The target, an HTH araC/xylS-type domain-containing protein from Pseudomonadota (possibly a single domain of it): MIRFINCFRRRADVSPEEFRRHWSDPQFAALVERIVKATGAKRSTRNLSLQLPDINERLMQERGQEEPFDAVLEYWWDNARDLMAALGSPEGEKLLAEMRRLQESFVDFPRSRAFFTEAN

The starting design, a 91-residue minibinder: SDAEELALMLLLVLARRAERDPRAVRLARRIMARYFGEAPDVIDAEDLIRAARALAKRFQRRFGRSFGPRFLERISRSFDDLLGLRRRRRR

In silico complex, binder last:
Amino acid sequence: MIRFINCFRRRADVSPEEFRRHWSDPQFAALVERIVKATGAKRSTRNLSLQLPDINERLMQERGQEEPFDAVLEYWWDNARDLMAALGSPEGEKLLAEMRRLQESFVDFPRSRAFFTEAN
Amino acid sequence: SDAEELALMLLLVLARRAERDPRAVRLARRIMARYFGEAPDVIDAEDLIRAARALAKRFQRRFGRSFGPRFLERISRSFDDLLGLRRRRRR
């Protein structure tokens, strides 16, 4: 099982409220579901960070942590072969390009993090 | 392993890019050495494409598919879009 984990930070010119509107837009959720179907992902998750200003302030001050991510998107595939087939399919390409365009309006890519994990 | 299969995918993508991006050759040599035990005399994009195709041929039975140019082009673009990497095409 391979997971793709994408932790987003909002653009500097996007308020937290604007970010949350984009994230909660039904068109965003529908695009994720189309990506899951077209790529054969077993699961996807979309989570906004909770607005916990007292805890976040304490983490930043006491742990020296950077500002929390604004949201996390995950896709799960069974293996690298399925991921490769997904990335090489015409529909997968189309939908991932559409998702990238959607994200460009509210995501700060250089301050975001993306990585793969493997199941134990 | 999934790590080795992902490394092969990355190697195939880098082979597609090598004529336009010489940094791709250096990274591909590191991937071949790290994940496949290869120490190839790869000095340019043509060498890399040949080595990558040989590795892909050895693994095609495990993947059950052909790695044609259009399929690899889609992987390259989709990988960039999935990861949010710098733009390589117009919007």

The site combined target helices and strands. Target A80, M84, L87 and L96, with strand residues I2 and F4, offered a nonpolar surface bordered by charged E93, R100 and E104. The binder covered it mainly with helices 1 and 4 and the loop after helix 4. All structures and binding changes described here were computed, not measured.

## Trial 1: R74A/L82E

R74A/L82E yielded a binder predicted to grip the target far less firmly than the starting design. In binder helix 4, R74 had hydrogen-bonded to the backbone of target G88, and L82 had rested against target F4 and Y75. The variant could not be placed reliably. Losing the hydrogen bond or putting a charge beside aromatic rings could each have been responsible, and both mutations were dropped.

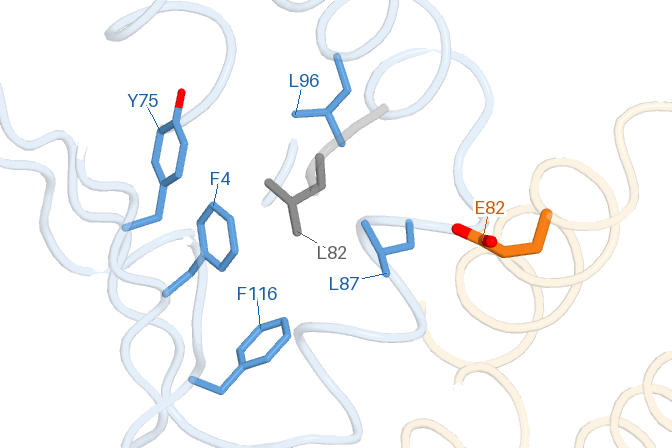
L82E, overlaid on the earlier pose near target F4 and Y75, with the old side chain gray, the new one orange and target residues blue. Each close-up shows one of several predicted models, with close polar atoms joined by dashes; only those that persist from model to model count as bonds in the text.

## Trial 2: E5H/F79M

With E5H/F79M engineered in, the binder was predicted to be a far tighter partner. In helix 1, H5 settled against target A80 and R81, which glutamate had only grazed. In helix 4, M79 kept the contact with target L87 and also reached F116, perhaps because a flexible chain fitted better than a rigid ring. Neighboring contacts shifted too, so neither mutation could take sole credit. This became the best design so far.

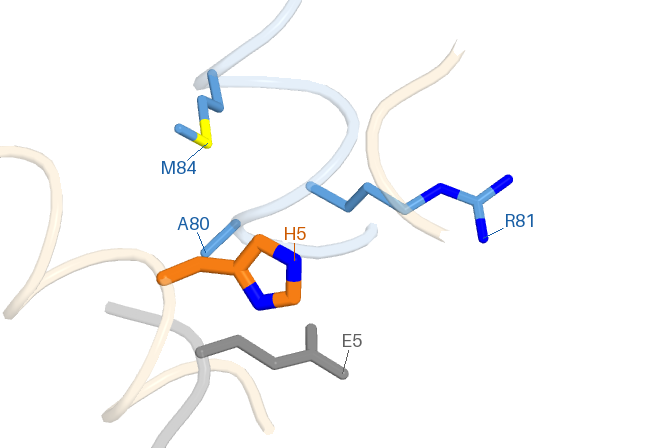
E5H beside target A80, R81 and M84.

## Trial 3: F63Y/F67Y/S78A

When F63Y/F67Y/S78A was made, the binder was predicted to bind better. Its loop residue Y67 gained a steady contact with target M84, while position 63 in helix 3 lost one. In helix 4, A78 gave up serine's hydrogen bond to the target L87 backbone but lay against L87 and E93, suggesting that a small nonpolar group sufficed. Binder D80 also gained a salt bridge to target R100, and binder L82 reached target L96. All three mutations were carried forward.

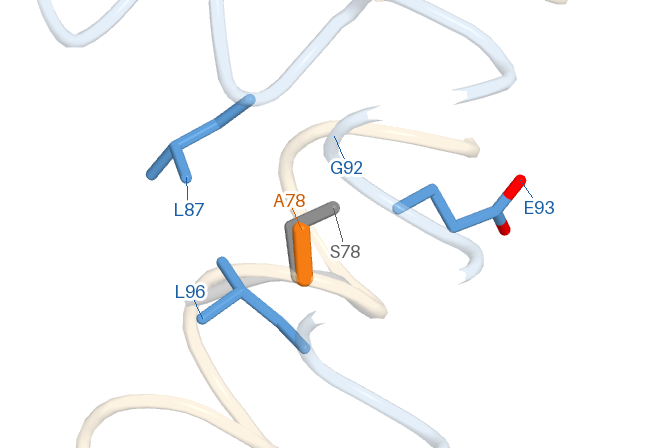
S78A near target L87, E93 and L96.

## Trial 4: Y63F/D80N/L82I

Y63F/D80N/L82I gave a much weaker predicted grip than the best design so far and was discarded. Binder F63 gained a backbone hydrogen bond to target R81, but neutral N80 lost the salt bridge to target R100. Although binder I82 still met target F4 and L96, its helix neighbors I75 and L83 lost target L87 and F4, respectively. Isoleucine's branching near the backbone may have disturbed the seating of helix 4.

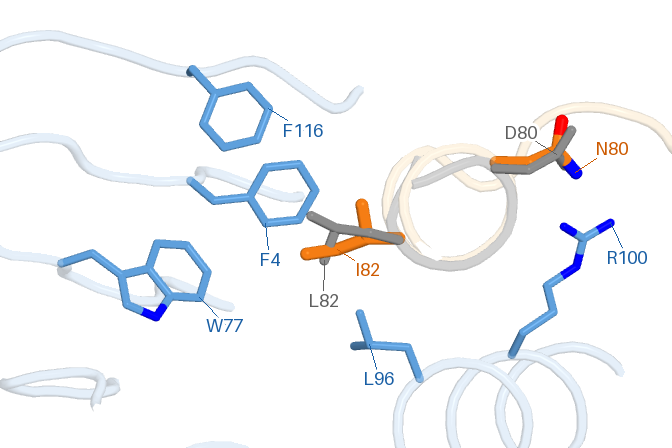
L82I and D80N with target F4, L96 and R100.

## Trial 5: A3E/D81N

A3E/D81N left the binder an essentially unchanged partner in the prediction. In helix 1, E3 brought a previously uninvolved position near the like charge of target E118. In helix 4, N81 still lay against target L96, A97 and R100, but binder positions 80 and 81 both lost their salt bridges to R100. Packing therefore seemed more important than charge here. Neither mutation was kept.

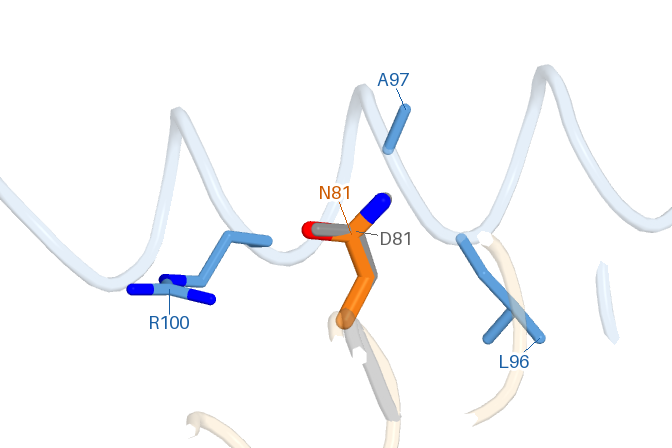
D81N against target L96, A97 and R100.

## Trial 6: R74Q/A78I/L85M

With R74Q/A78I/L85M, the binder was expected to bind far worse, and the set was rejected. No dependable pose emerged. Glutamine may have failed to replace binder R74's hydrogen bond to target G88, or isoleucine may have crowded the space alanine occupied beside target L87 and E93. Binder loop residue L85 had bonded to target R100 through its backbone, making it a less obvious cause.

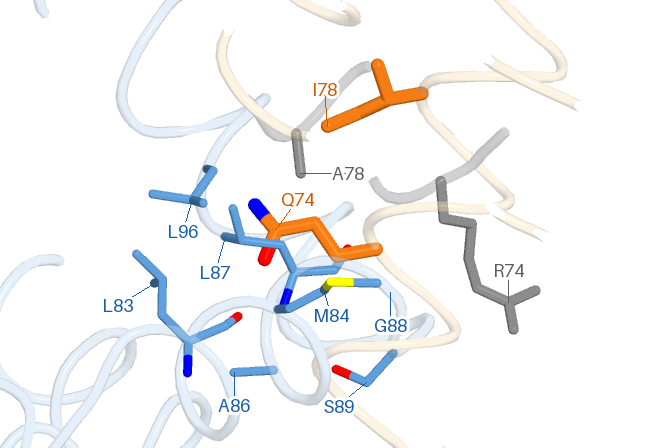
R74Q and A78I, overlaid on the earlier pose near target L87, G88 and L96.

## Trial 7: H5N/R87Y

H5N/R87Y yielded a binder computed to hold the target less firmly, so it was not kept. Binder N5 retained target A80 but exchanged R81 for M84. In the binder's terminal loop, Y87 touched target R100 and E104 without arginine's salt bridge to E104. Removing the like charge beside R100 apparently did not offset what the two mutations cost.

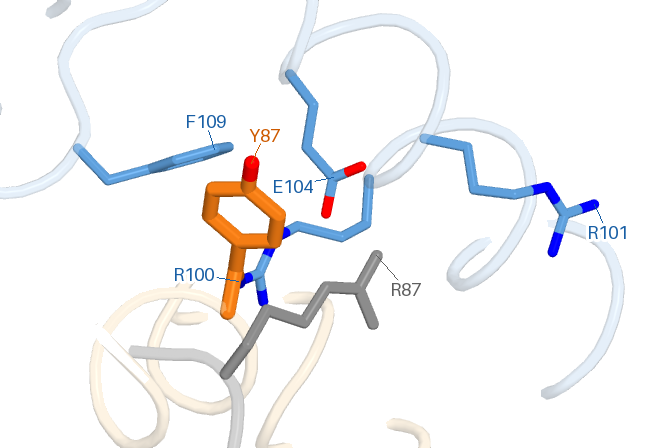
R87Y near target R100, E104 and F109.

## Trial 8: Y67K/I75V/M79V

Introducing Y67K/I75V/M79V made the binder a looser predicted partner. Binder K67 lost tyrosine's contact with target M84. In helix 4, V75 kept target M84 but no longer reached L87 or G88, while binder V79 lost target F116 and only brushed L87. All three mutations reduced coverage of the nonpolar surface, a plausible explanation, and none was retained.

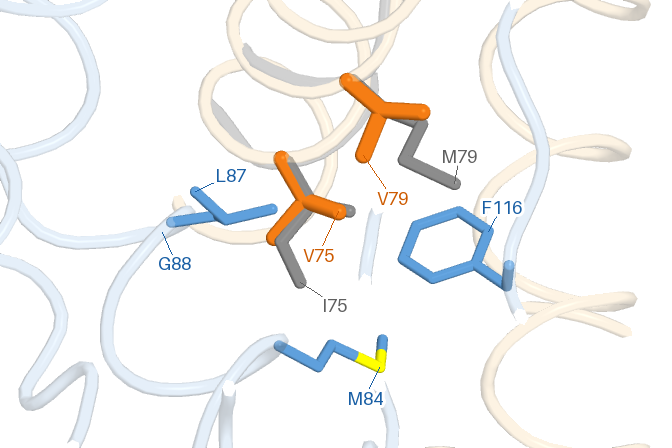
I75V and M79V facing target M84, L87, G88 and F116.

## Trial 9: H5K/R74N/L85D

Once H5K/R74N/L85D was made, predicted binding was far worse, and the variant was set aside. Its position on the target was uncertain. Binder K5 may have been repelled by target R81, and binder D85 replaced a nonpolar side chain with a charge. As in trials 1 and 6, the binder also lacked R74, which had spanned target G88, P90 and E93. That pattern implicated the arginine without isolating it.

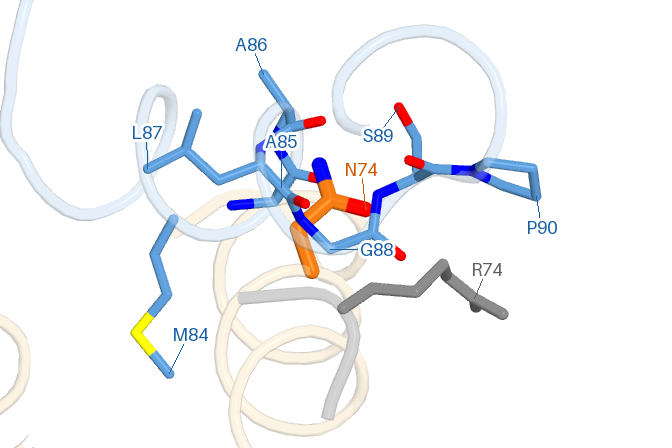
R74N, overlaid on the earlier pose near target G88, S89 and P90.

## Trial 10: H5A/R87W

H5A/R87W produced a weaker modelled grip and was dropped. Binder A5 touched target A80 but no longer R81. Binder W87 made no lasting contact, forfeiting the salt bridge to target E104, and binder D80 lost its bridge to target R100. The result echoed trial 7, but positions 5 and 87 had again changed together, so their effects could not be separated.

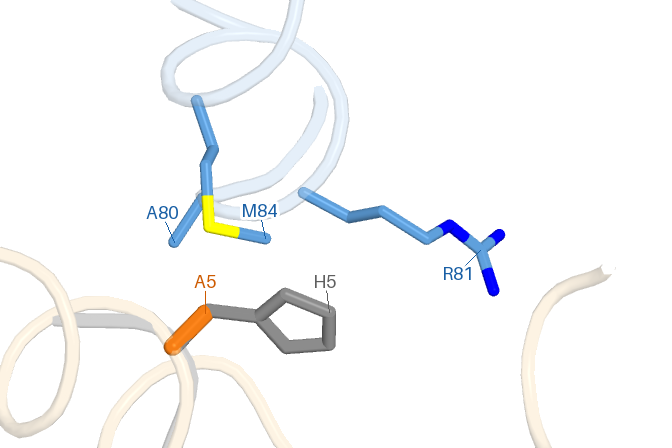
H5A beside target A80, R81 and M84.

## Trial 11: L11I/R62K

With L11I/R62K built in, the binder was predicted to be much the same partner. Neither position 11 in helix 1 nor position 62 in helix 3 engaged the target consistently, before or after. These conservative mutations presumably left the interface alone, and they were not adopted.

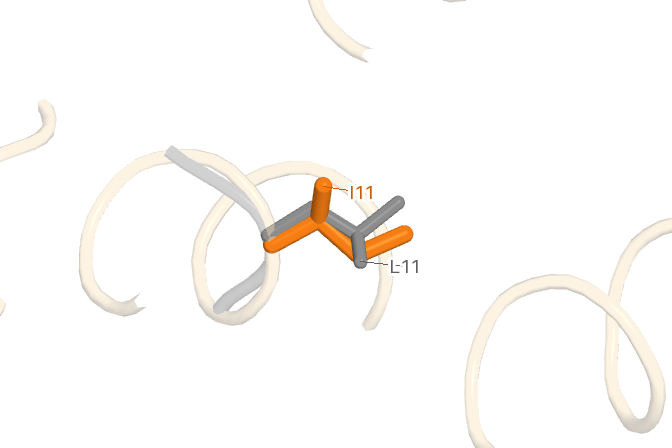
L11I, with no target residue close enough to be drawn.

## Trial 12: D81N/R88L

When D81N/R88L was made, the binder was expected to bind about equally well. Binder N81 again lost its salt bridge while staying against target L96, A97 and R100, probably because asparagine closely matches aspartate in shape. Binder loop position 88 had no stable contact in either form. The best design so far stood.

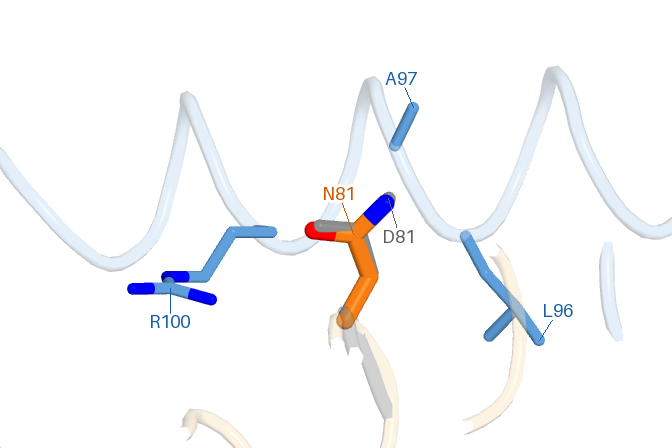
D81N near target L96, A97 and R100.

## Trial 13: D44T/D81N

D44T/D81N yielded a binder predicted to grip about as firmly, and it was not carried forward. Binder loop position 44 stayed out of the interface, and N81 kept aspartate's packing. The salt bridges from binder positions 80 and 81 to target R100 both disappeared, reinforcing the inference that they were dispensable.

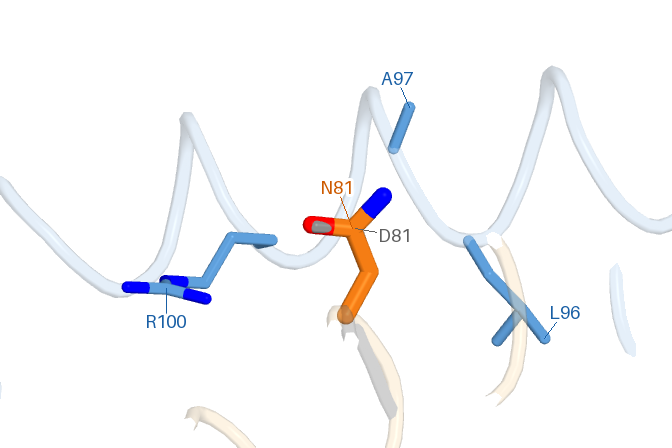
D81N alongside target L96, A97 and R100.

## Trial 14: R70E/D81N

Engineering in R70E/D81N gave a partner of similar computed strength. The charge reversal at position 70 in helix 4 involved no steady target contact. Binder N81 kept target A97 and R100 but lost L96, and both bridges to R100 were again absent, while binder R77 gained packing against target E93. Neither mutation was retained.

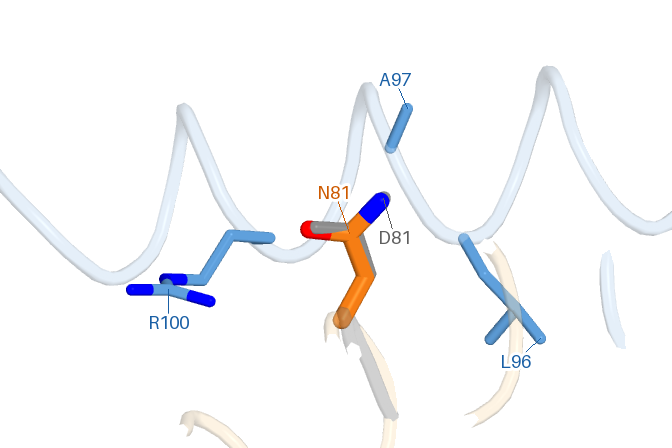
D81N with target L96, A97 and R100.

## Trial 15: M79F/L82W/R86H

With M79F/L82W/R86H, the binder was predicted to bind far worse, and the set was discarded. No trustworthy pose was found. Binder F79 restored a residue that had been compatible with the starting pose, and loop residue R86 had scarcely touched target R100. Suspicion therefore fell on binder W82, which may have been too bulky for leucine's place against target F4 and L96, although losing M79 could have contributed.

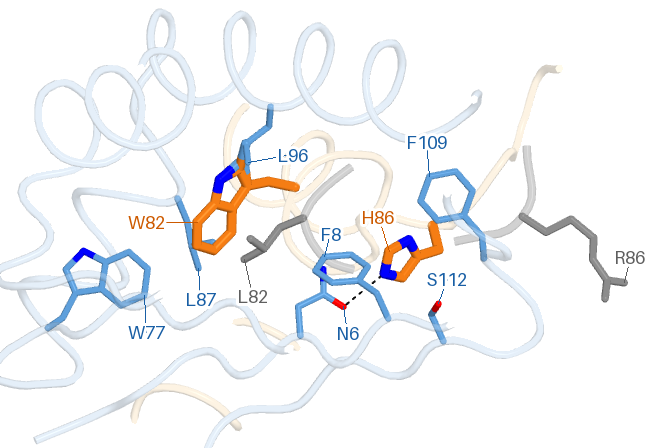
L82W and R86H with target W77, L87, L96 and F109.

## Trial 16: R20Y/D81N

R20Y/D81N left the predicted grip about as firm as before. Position 20 in helix 1 made no persistent target contact as arginine or tyrosine. Binder N81 once more preserved the packing against target L96, A97 and R100 without a salt bridge. The best design so far was unchanged.

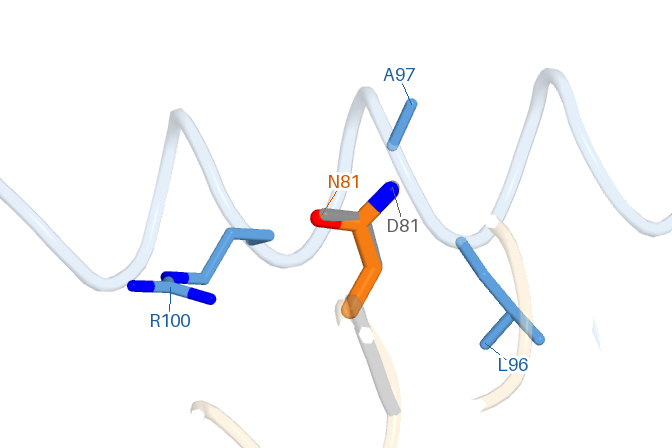
D81N facing target L96, A97 and R100.

## Trial 17: I75V/L85M

Carrying I75V/L85M, the binder was modelled as a roughly equivalent partner and was not adopted. Binder M85 preserved the backbone hydrogen bond to target R100. Binder V75 kept target M84 but lost L87 and G88, while binder D80 lost its salt bridge and binder L83 lost target F4. Tolerance of valine here suggested that the decline in trial 8 owed more to Y67K or M79V.

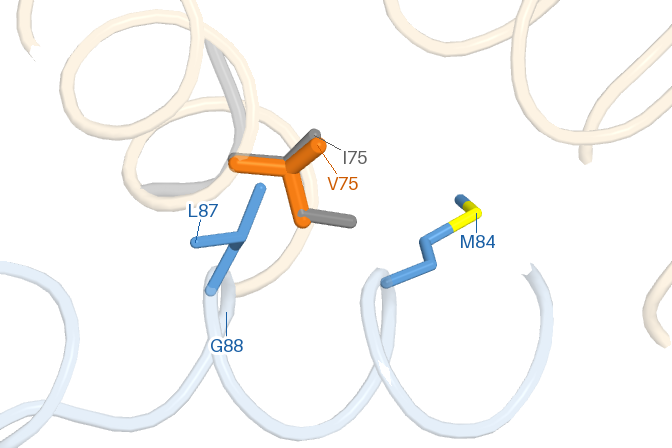
I75V near target M84, L87 and G88.

## Trial 18: I75L/M79Q/R87Y

When I75L/M79Q/R87Y was made, computed binding was far worse, and the mutations were rejected. The complex could not be modelled with confidence. Binder Q79 would have put a polar amide where methionine met target L87 and F116, and binder Y87 could not form the salt bridge to target E104. Binder L75 may also have fitted differently against target M84 and L87.

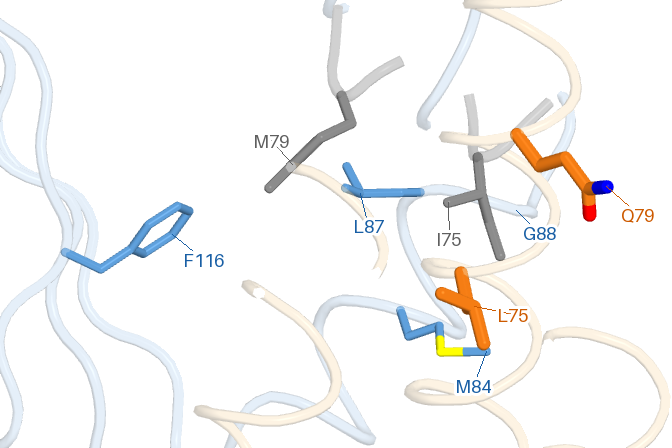
I75L and M79Q, overlaid on the earlier pose near target M84, L87 and F116.

## The final design and the target's preferences

The best design overall came from trial 3 and carried E5H/F63Y/F67Y/S78A/F79M. It had a confidently modelled interface and was predicted to bind far better than the start.

Its sequence: SDAEHLALMLLLVLARRAERDPRAVRLARRIMARYFGEAPDVIDAEDLIRAARALAKRFQRRYGRSYGPRFLERISRAMDDLLGLRRRRRR

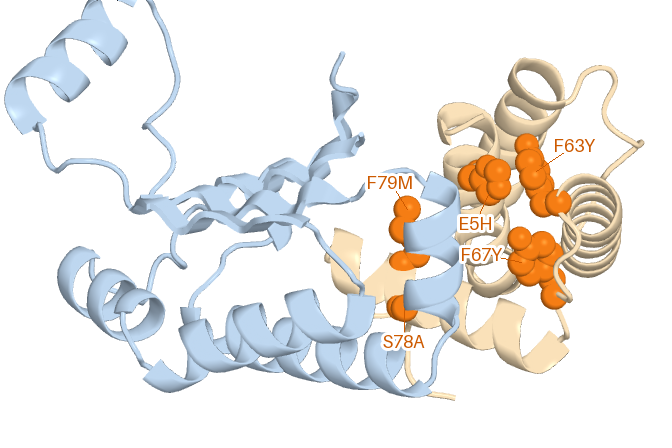
The final complex, with the target pale blue, the binder pale orange and side chains that differ from the start as orange spheres.

The predictions favored well-fitted nonpolar coverage of target M84, L87, L96, F4 and F116. Binder helix 4 supplied much of it through flexible M79, small A78 and leucine at 82, supported by F71, L83 and isoleucine or valine at 75. Binder L6, L8, M9 and Y67 extended that surface. Around it, the favored binder residues were H5 against target A80 and R81, R74 at the target G88 backbone, and R87 paired with target E104. Because mutations came in groups, these individual preferences remained inferences.

The salt bridges to target R100 appeared optional, and binder position 81 accepted asparagine as readily as aspartate. The predictions disfavored designs that replaced binder H5 or R74, enlarged A78, put valine or glutamine at 79, placed a charged, β-branched or bulky residue at 82, or exchanged R87 for an aromatic side chain.